A nanobody against a Rhodocyclales 2OG-Fe(II) oxygenase

The binder covers a patch of the target, a 2OG-Fe(II) oxygenase from Rhodocyclales, where strands and loops rich in aromatic residues meet a helix bearing glutamates.

Target: MTNSYPAIQFGHARVIDSFIPATLHKQLTQFFSEPIWFYGWKSNSKKEHIPNGHWNVFFAGHMQGEGEDNCEAELLEQEFFAPINALWQQLKAGPLAGHEPVRVYANAHTYGTDGYVHTDSEQRNYYSTVCYLHPEWKADWAGETVFFNAERSDVMQAVFPRPGRIVSFHGAVPHAARAPSRDCPALRICLVFKTRLPA

Starting nanobody: QVKLEESGGGLVQAGGSLRLSCAASGSIFGQYVMGWFRQAPGKEREFVADIKLFTDYTYYADSVKGRFTIYRDNYKNTVYLQMNSLKPEDTAVYYCNAVTFPDGEHYWGQGTQVTVSS

This is the structural model for those sequences.
């Protein structure tokens, strides 16, 4: 039996469910229930507008874009982040085979912490993978990840943030994390792997 | 608001050592990356080294690997750059830097001069 996942098509997010082994999934949700969050990250620093920061924790990757990229080695050396590295190894062995990590971090959102529409990279070989790790999610809580056409004039795809769901997309696809609704009592938790696929 | 103050620069002969210090005042949170850039006359500012305050993980420019060591005092908002085996090419103004996220706001010190004579 061959291990194959559909290719990540430009302009379309690839959605995979039931990927994370049950034991690892529980470890991840428990990890993100701890007081690890830092407030203040904003998804679009180019715009002057009302501050609407959200919560973030940074696991690995060079923040300033200089020097040799050691993201995978950095993640491995951080024993406290073992569940994050375990998920990366699962992804690398399957749906992200051939990818190299560039940055690994997590975001948490509540009502009022929407991200603005943006792209993650202009480079064609760069990808983003989002793993939803809140323990439950209900339809009236909103919080979809929405993907737009190149002109940002229409929604091409909306992804419900189902617990354990893995979403991968090309970095040049415009997208936004919509905030949870006012009725949502939970954090919307996304673990993000920014990767590149060498030629 | 974060303010950065460098010290420890000076004149040293090739092969010598210096230790730079960067003291941060204001609110520093565990996600800050603090480090050093340098700028020689007529050249662009270049990355030297940084350290993640949350994990103590360090990065170095290739030109200084093995000669420079960045570290911090866990009880102070102070980062140090130990510079060994200094070369004339290391002559520059050294700037302390702090940043919270990729594309985040950068905070800079005023710089400290390092001069390595042959």
């Amino acid at each position: 039996m061959t291990n194959s996942y559909p290719a990540i098509q430009f302009g379309h997010a690839r959605v995979i469910d039931s990927f994370i082994p049950a034991t690892l999934h529980k470890q991840l949700t428990q990890f993100f229930s701890e007081p690890i969050w830092f407030y203040g990250w904003k998804s679009n620093s180019k715009k002057e507008h009302i501050p609407n920061g959200h919560w973030n924790v940074f696991f690995a990757g060079h923040m300033q874009g200089e020097g040799e990229d050691n993201c995978e080695a950095e993640l491995l050396e951080q024993e406290f982040f073992a569940p994050i590295n375990a998920l990366w190894q699962q992804l690398k062995a399957g749906p992200l085979a051939g990818h190299e990590p560039v940055r690994v971090y997590a975001n948490a959102h509540t009502y009022g912490t929407d991200g603005y529409v943006h792209t993650d990279s202009e480079q064609r070989n760069y990808y983003s993978t989002v793993c939803y790790l809140h323990p439950e999610w209900k339809a009236d809580w909103a919080g979809e990840t929405v993907f737009f056409n190149a002109e940002r004039s229409d929604v091409m795809q909306a992804v419900f943030p189902r617990p354990g769901r893995i979403v991968s997309f090309h970095g040049a696809v415009p997208h936004a994390a919509r905030a949870p609704s006012r009725d949502c009592p939970a954090l919307r938790i996304c673990l993000v792997f920014k990767t590149r696929l060498p030629a | 608001q974060v303010k950065l103050e460098e010290s420890g620069g000076g004149l040293v002969q090739a092969g010598g050592s210096l230790r730079l210090s960067c003291a941060a005042s204001g609110s520093i949170f565990g996600q800050y990356v603090m480090g050093w850039f340098r700028q020689a006359p007529g050249k662009e500012r270049e990355f030297v080294a940084d350290i993640k305050l949350f994990t103590d993980y360090t990065y170095y420019a290739d030109s200084v690997k093995g000669r420079f060591t960045i570290y911090r005092d866990n009880y102070k908002n102070t980062v140090y750059l130990q510079m060994n085996s200094l070369k004339p090419e290391d002559t520059a103004v050294y700037y302390c830097n702090a940043v919270t996220f990729p594309d985040g706001e950068h905070y800079w010190g005023q710089g400290t001069q390092v001069t390595v004579s042959s």

Numbering is sequential along each chain, not by an antibody scheme. The structures are models, and every effect on binding comes from a computed interface score rather than an experiment. Each mutant is made from, and compared with, the best design so far, called the template. Changes are always in the binder.

Problem. What do F54->W and Y57->K do in CDR2?

Solution. They are predicted to impair binding severely. In the template, F54 rests on target F38 and F81, and Y57 on target E74. Lysine might seem to suit that glutamate, but the mutant cannot be placed reliably, leaving its contacts unknown.

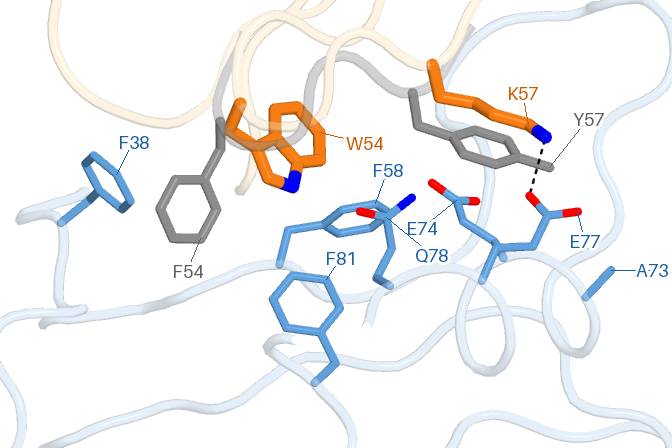
F54->W and Y57->K near target F38, F81 and E74, with old side chains gray, new ones orange and target residues blue. Here and below, any dashes link polar atoms that lie close in one sampled model; the text goes by what most predictions agree on, which may be fewer bonds.

Problem. How does F54->V fare with Y59->R?

Solution. A large drop in affinity is expected. Y59 lies against target G61 and H62 and hydrogen-bonds to E74. No dependable complex emerges, perhaps because two broad aromatic surfaces go at once.

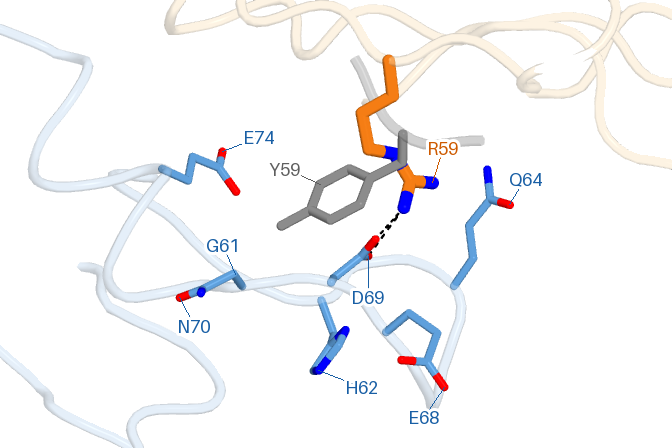
Y59->R near target G61, H62 and E74.

Problem. What follows from F54->R, Y57->R and Y59->F?

Solution. The mutant is far inferior by the score, and its placement is uncertain. Arginine at 54 may suit the target's phenylalanines poorly, while F59 lacks the hydroxyl that can bond to target E74.

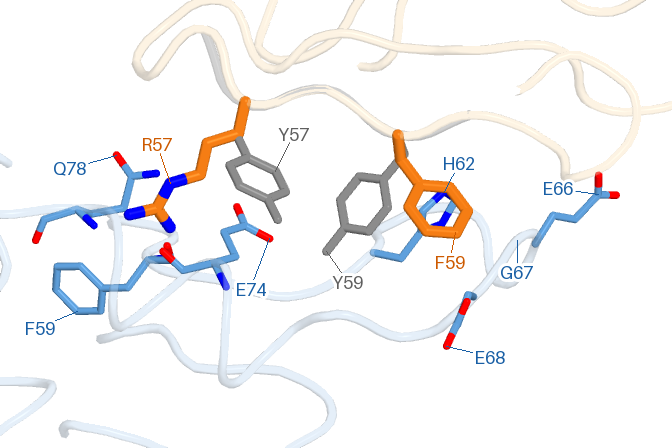
Y59->F and Y57->R, laid onto the template's pose, near target H62, E74 and Q78.

Problem. What about D50->E with K52->N, also in CDR2?

Solution. The pair is expected to reduce affinity. D50 hydrogen-bonds to target Q64, while K52 touches target F58 and M63, bonds to the G61 backbone and forms a salt bridge with E74. Short, neutral asparagine cannot keep that bridge, but without a trustworthy model the cause stays open.

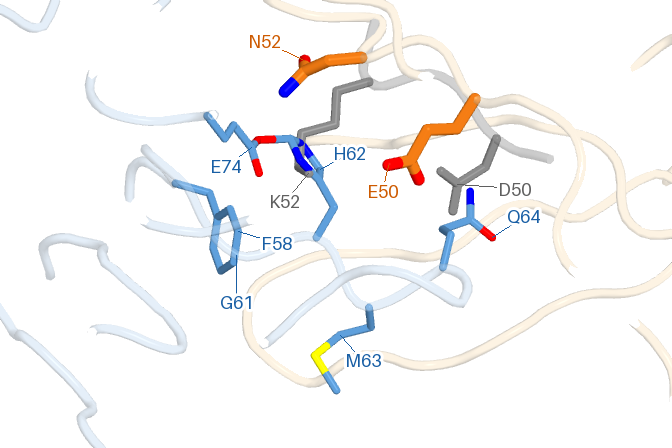
K52->N and D50->E near target G61, Q64 and E74.

Problem. What happens in CDR3 with V99->D and T100->F?

Solution. Predicted binding is essentially unchanged, so the template stays. Position 99 moves from target Q64 to M63, and position 100, formerly grazing M63, reaches G40 and W41. Gains and losses may cancel as the binder shifts: Y57 bonds to target N70, but D50 loses its bond to Q64 and F101 leaves W41 and N56.

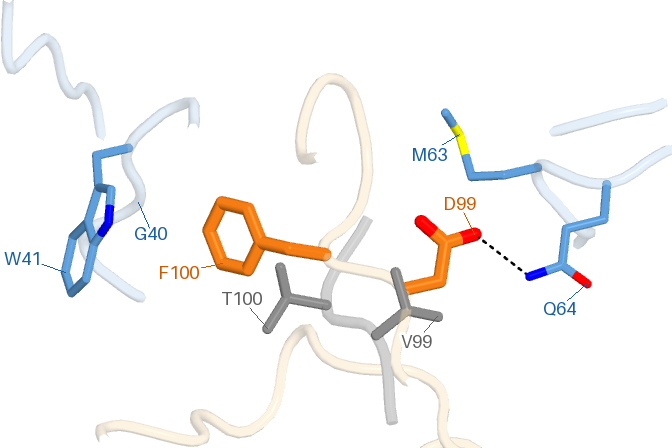
T100->F and V99->D near target G40, W41, M63 and Q64.

Problem. How do Y59->I and P102->D compare with the template?

Solution. They are inferior by the score. The binder moves, and I59 meets target G67 in place of G61, H62 and E74. Proline lay on target F58 and R103, whereas aspartate only brushes W41 and K42. New hydrogen bonds from binder Q31 and Y57 apparently do not compensate.

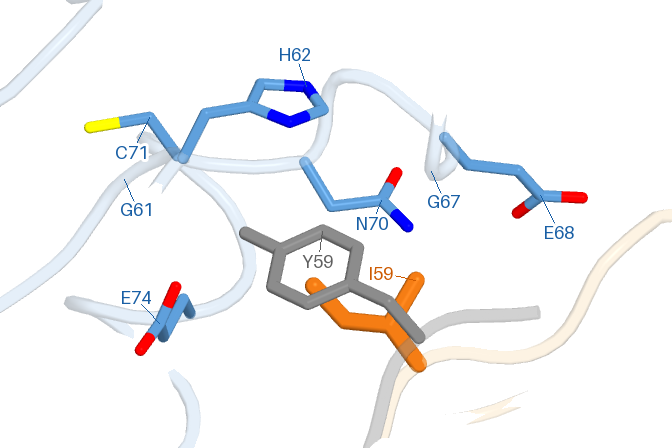
Y59->I near target G61, H62, G67 and E74.

Problem. What is the effect of F54->I and Y59->H?

Solution. Binding is predicted to be impaired. I54 keeps target F38 but loses F81, and H59 keeps target H62 but loses G61 and the bond to E74. The smaller side chains seem unable to span the same surface, despite added packing elsewhere.

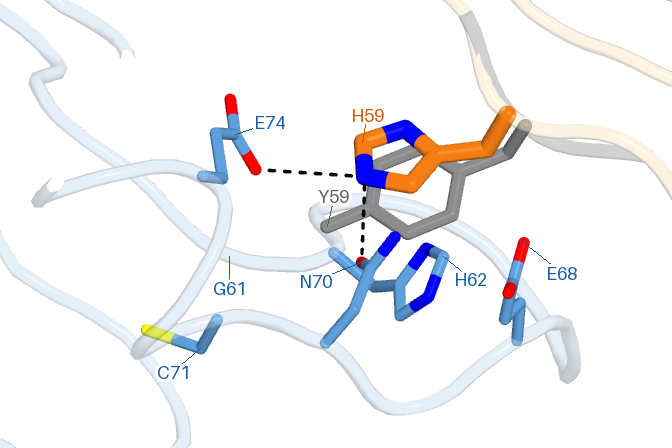
Y59->H near target G61, H62 and E74.

Problem. Where do Q31->L in CDR1, F54->L and D56->G lead?

Solution. Expected affinity falls sharply, and no credible arrangement is found. Q31 touches target F38 and bonds to the N56 backbone, which leucine's side chain cannot do. Position 54 also loses its ring, and although binder D56 has no lasting contact, glycine could loosen CDR2.

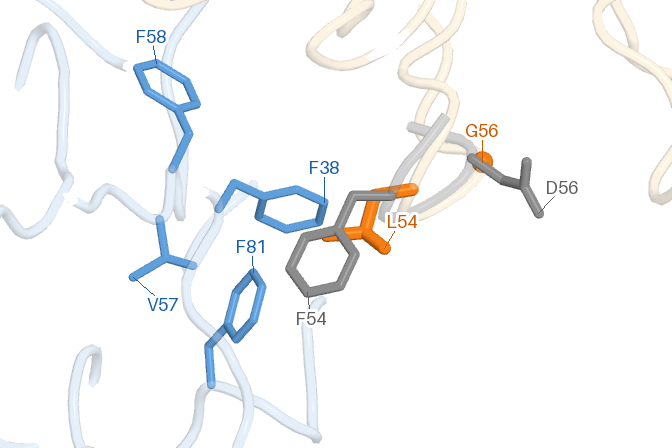
F54->L and D56->G near target F38, V57 and F81.

Problem. What comes of K52->Q, Y57->K and Y59->N?

Solution. The score ranks this mutant far below the template. All three original residues contact target E74. With the docking unresolved, no single change can be blamed.

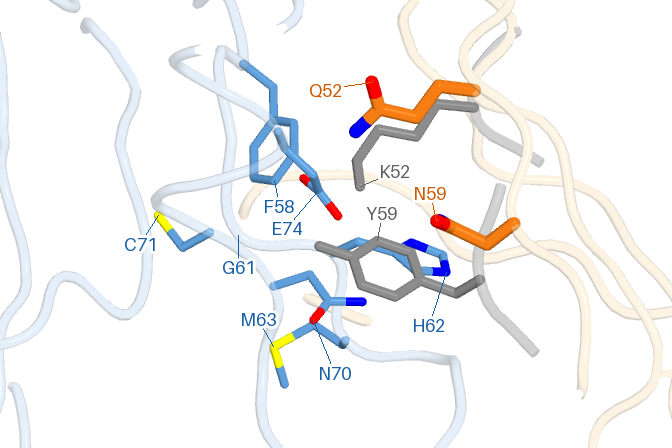
Y59->N and K52->Q near target G61, H62 and E74.

Problem. How do G30->S in CDR1 and T100->S fare?

Solution. They leave predicted affinity about level, and neither is kept. Position 30 goes from skimming target F38 to resting on it, and position 100 trades a faint touch on target M63 for W41. These small contacts appear to add little.

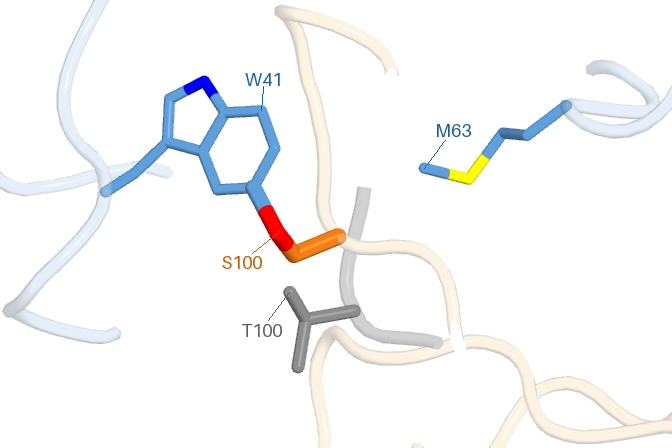
T100->S near target W41 and M63.

Problem. What results from D50->T, T55->N and Y57->H in CDR2?

Solution. Strongly impaired binding is predicted. The changes disturb residues that meet target Q64, Q78 and F81, and E74, respectively. The model settles on no clear complex, so their shares of the loss are unknown.

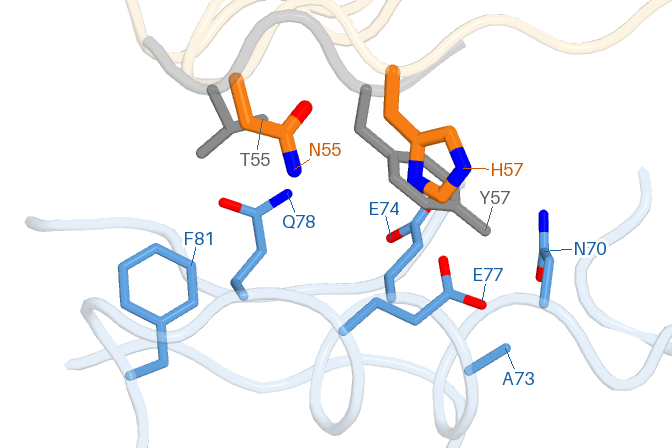
Y57->H and T55->N near target E74, Q78 and F81.

Problem. What do F29->N and Q31->N do in CDR1?

Solution. They are expected to enhance affinity, and this mutant becomes the template. F29 had no stable contact, but N29 lies against target F38. N31 retains F38 and bonds to target N56 and the F58 backbone, suggesting that the shorter amide fits this strand well. Binder Y57 also gains bonds to target N70 and E77, although D50 loses its bond to Q64. Neither change can be credited alone.

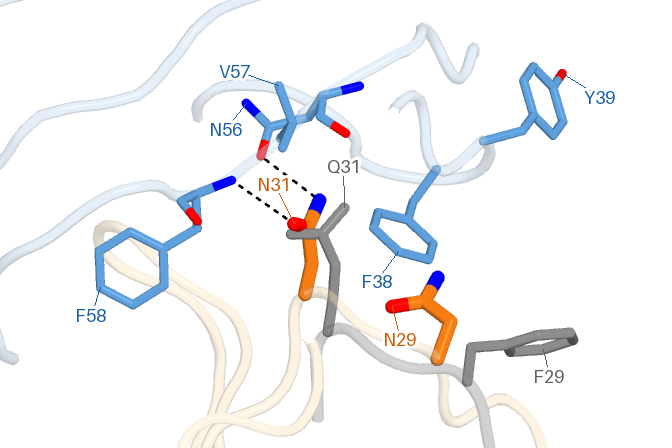
Q31->N and F29->N near target F38, N56 and F58.

Problem. On this template, what about N29->W, Y57->N and P102->M?

Solution. The mutant is much inferior by the score and has no reliable binding geometry. Y57 now lies along target E74, E77 and Q78, a stretch asparagine probably cannot cover. The contacts of N29 with target F38, and of P102 with W41 and Y105, are also at risk.

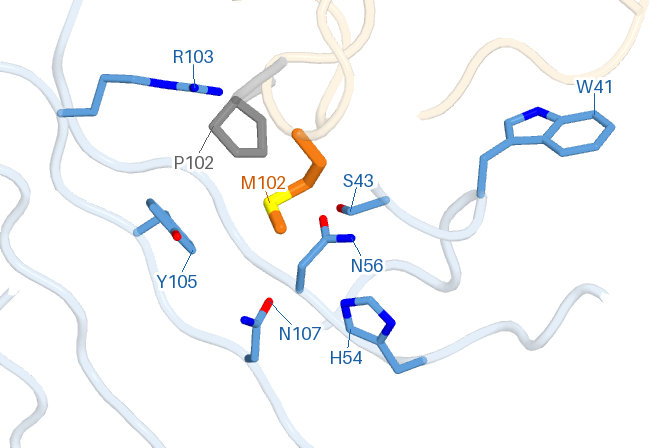
P102->M near target W41, R103 and Y105.

Problem. What follows from K52->H, Y57->L and Y59->W?

Solution. Affinity is expected to fall steeply. Leucine cannot make Y57's hydrogen bonds, histidine is a poor substitute in the salt bridge to target E74, and tryptophan may crowd target H62, G67 and N70. These remain guesses, since the mutant's position is unclear.

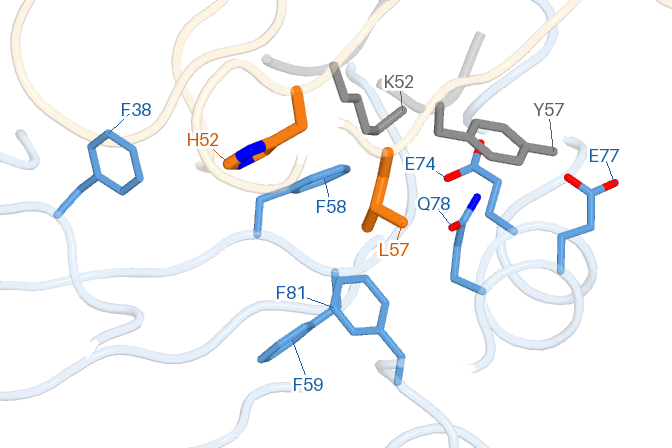
K52->H and Y57->L near target F58, E74, E77 and Q78.

Problem. How do N29->F, Y57->E and F101->I fare?

Solution. A major loss of binding is predicted, with no convincing complex. Glutamate at 57 would face target E74 and E77, inviting repulsion. Isoleucine removes a ring that touches target F58, H62, M63 and R103, and position 29 returns to its starting residue.

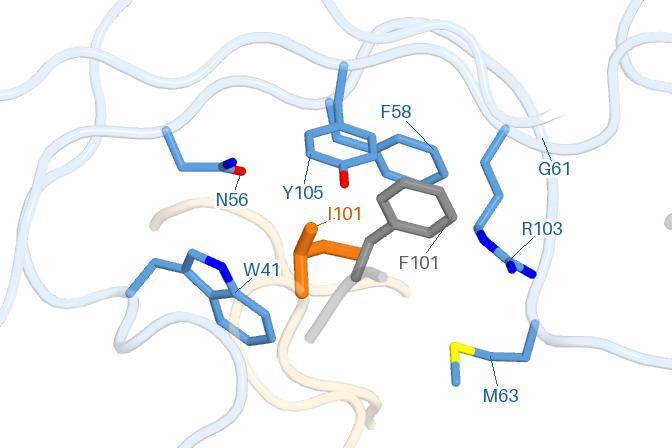
F101->I, laid onto the template's pose, near target F58, M63 and R103.

Problem. What is the effect of Y32->F in CDR1, K52->Q and F101->W?

Solution. The mutant is superior by the score, and all three changes enter the template. The binder repositions. Q52 gives up the salt bridge to target E74 but bonds to H62, Q78 and the backbone of F58 and F59, plausibly because an amide both donates and accepts hydrogen bonds. The larger W101 keeps target F58, H62 and R103, leaves M63 and adds G61 and Y105. Position 32 makes no persistent contact before or after. K52->Q appeared earlier in a poor mutant, so its value may depend on the accompanying residues.

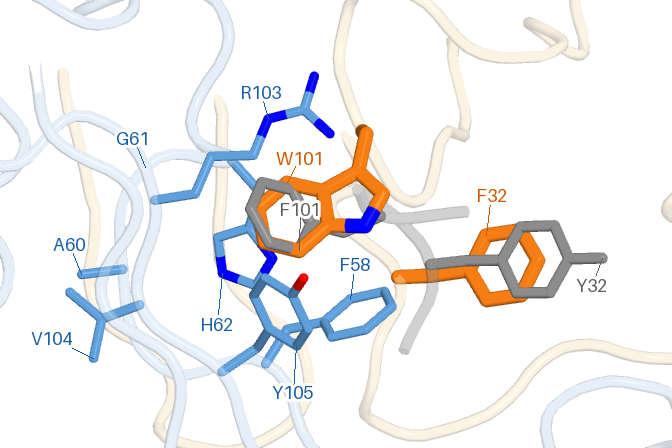
F101->W and Y32->F near target F58, H62, R103 and Y105.

Problem. What comes of N29->S, Q52->K and W101->F?

Solution. They are expected to reduce affinity, so the template stands. S29 hardly reaches target F38, and F101 keeps only F58. The binder shifts and K52 regains its salt bridge, but Q52's hydrogen bonds disappear, as do N31's bonds to the target backbone. Since F32 remains, this hints that positions 52 and 101 drove the previous gain, although N29->S clouds the comparison.

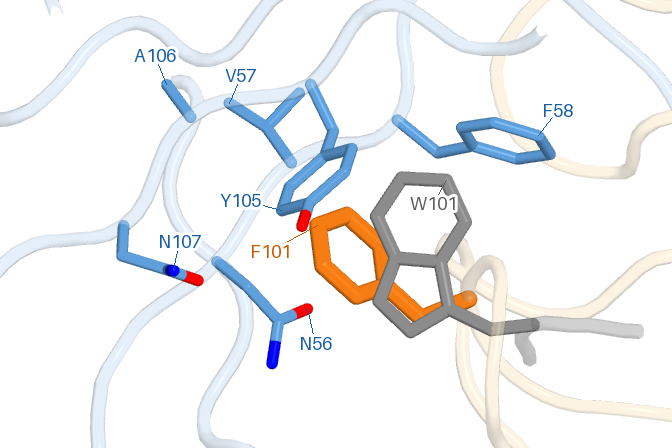
W101->F, with the template laid onto the new pose, near target N56, F58 and Y105.

The best design carries F29->N, Q31->N, Y32->F, K52->Q and F101->W. It is predicted to bind far better than the starting nanobody, with moderate confidence in the modelled interface.

Final nanobody: QVKLEESGGGLVQAGGSLRLSCAASGSINGNFVMGWFRQAPGKEREFVADIQLFTDYTYYADSVKGRFTIYRDNYKNTVYLQMNSLKPEDTAVYYCNAVTWPDGEHYWGQGTQVTVSS

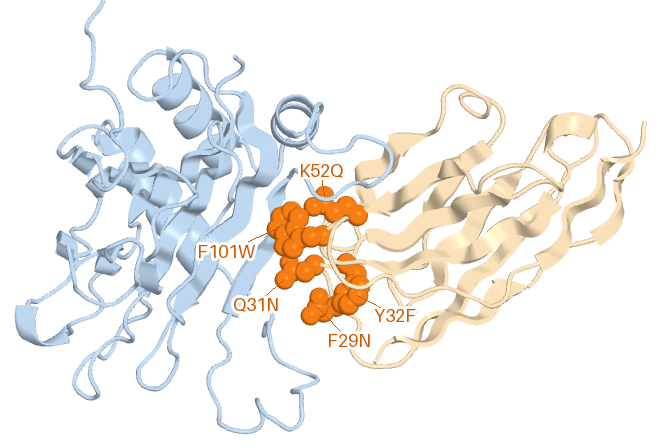
The final complex, with the target pale blue, the binder pale orange and side chains that differ from the start as orange spheres.

The predictions favor amides at binder positions 31 and 52, bonding to the target backbone from N56 to F59, with a small N29 beside target F38. They favor phenylalanine at 54, among target I36, F38, V57, F80 and F81, and tryptophan at 101, against F58, H62, R103 and Y105. Tyrosines are preferred at 57, along the target's E74 to Q78 stretch, and at 59, beside G65 and E66. Binder D50 and N97 hydrogen-bond to target Q64, and binder D103 pairs with target R103.

The predictions discourage replacing F54, Y57 or Y59, even with positive charges near the acidic helix, whereas position 100 appears tolerant. Because every mutant combines changes, these preferences are inferences rather than isolated effects.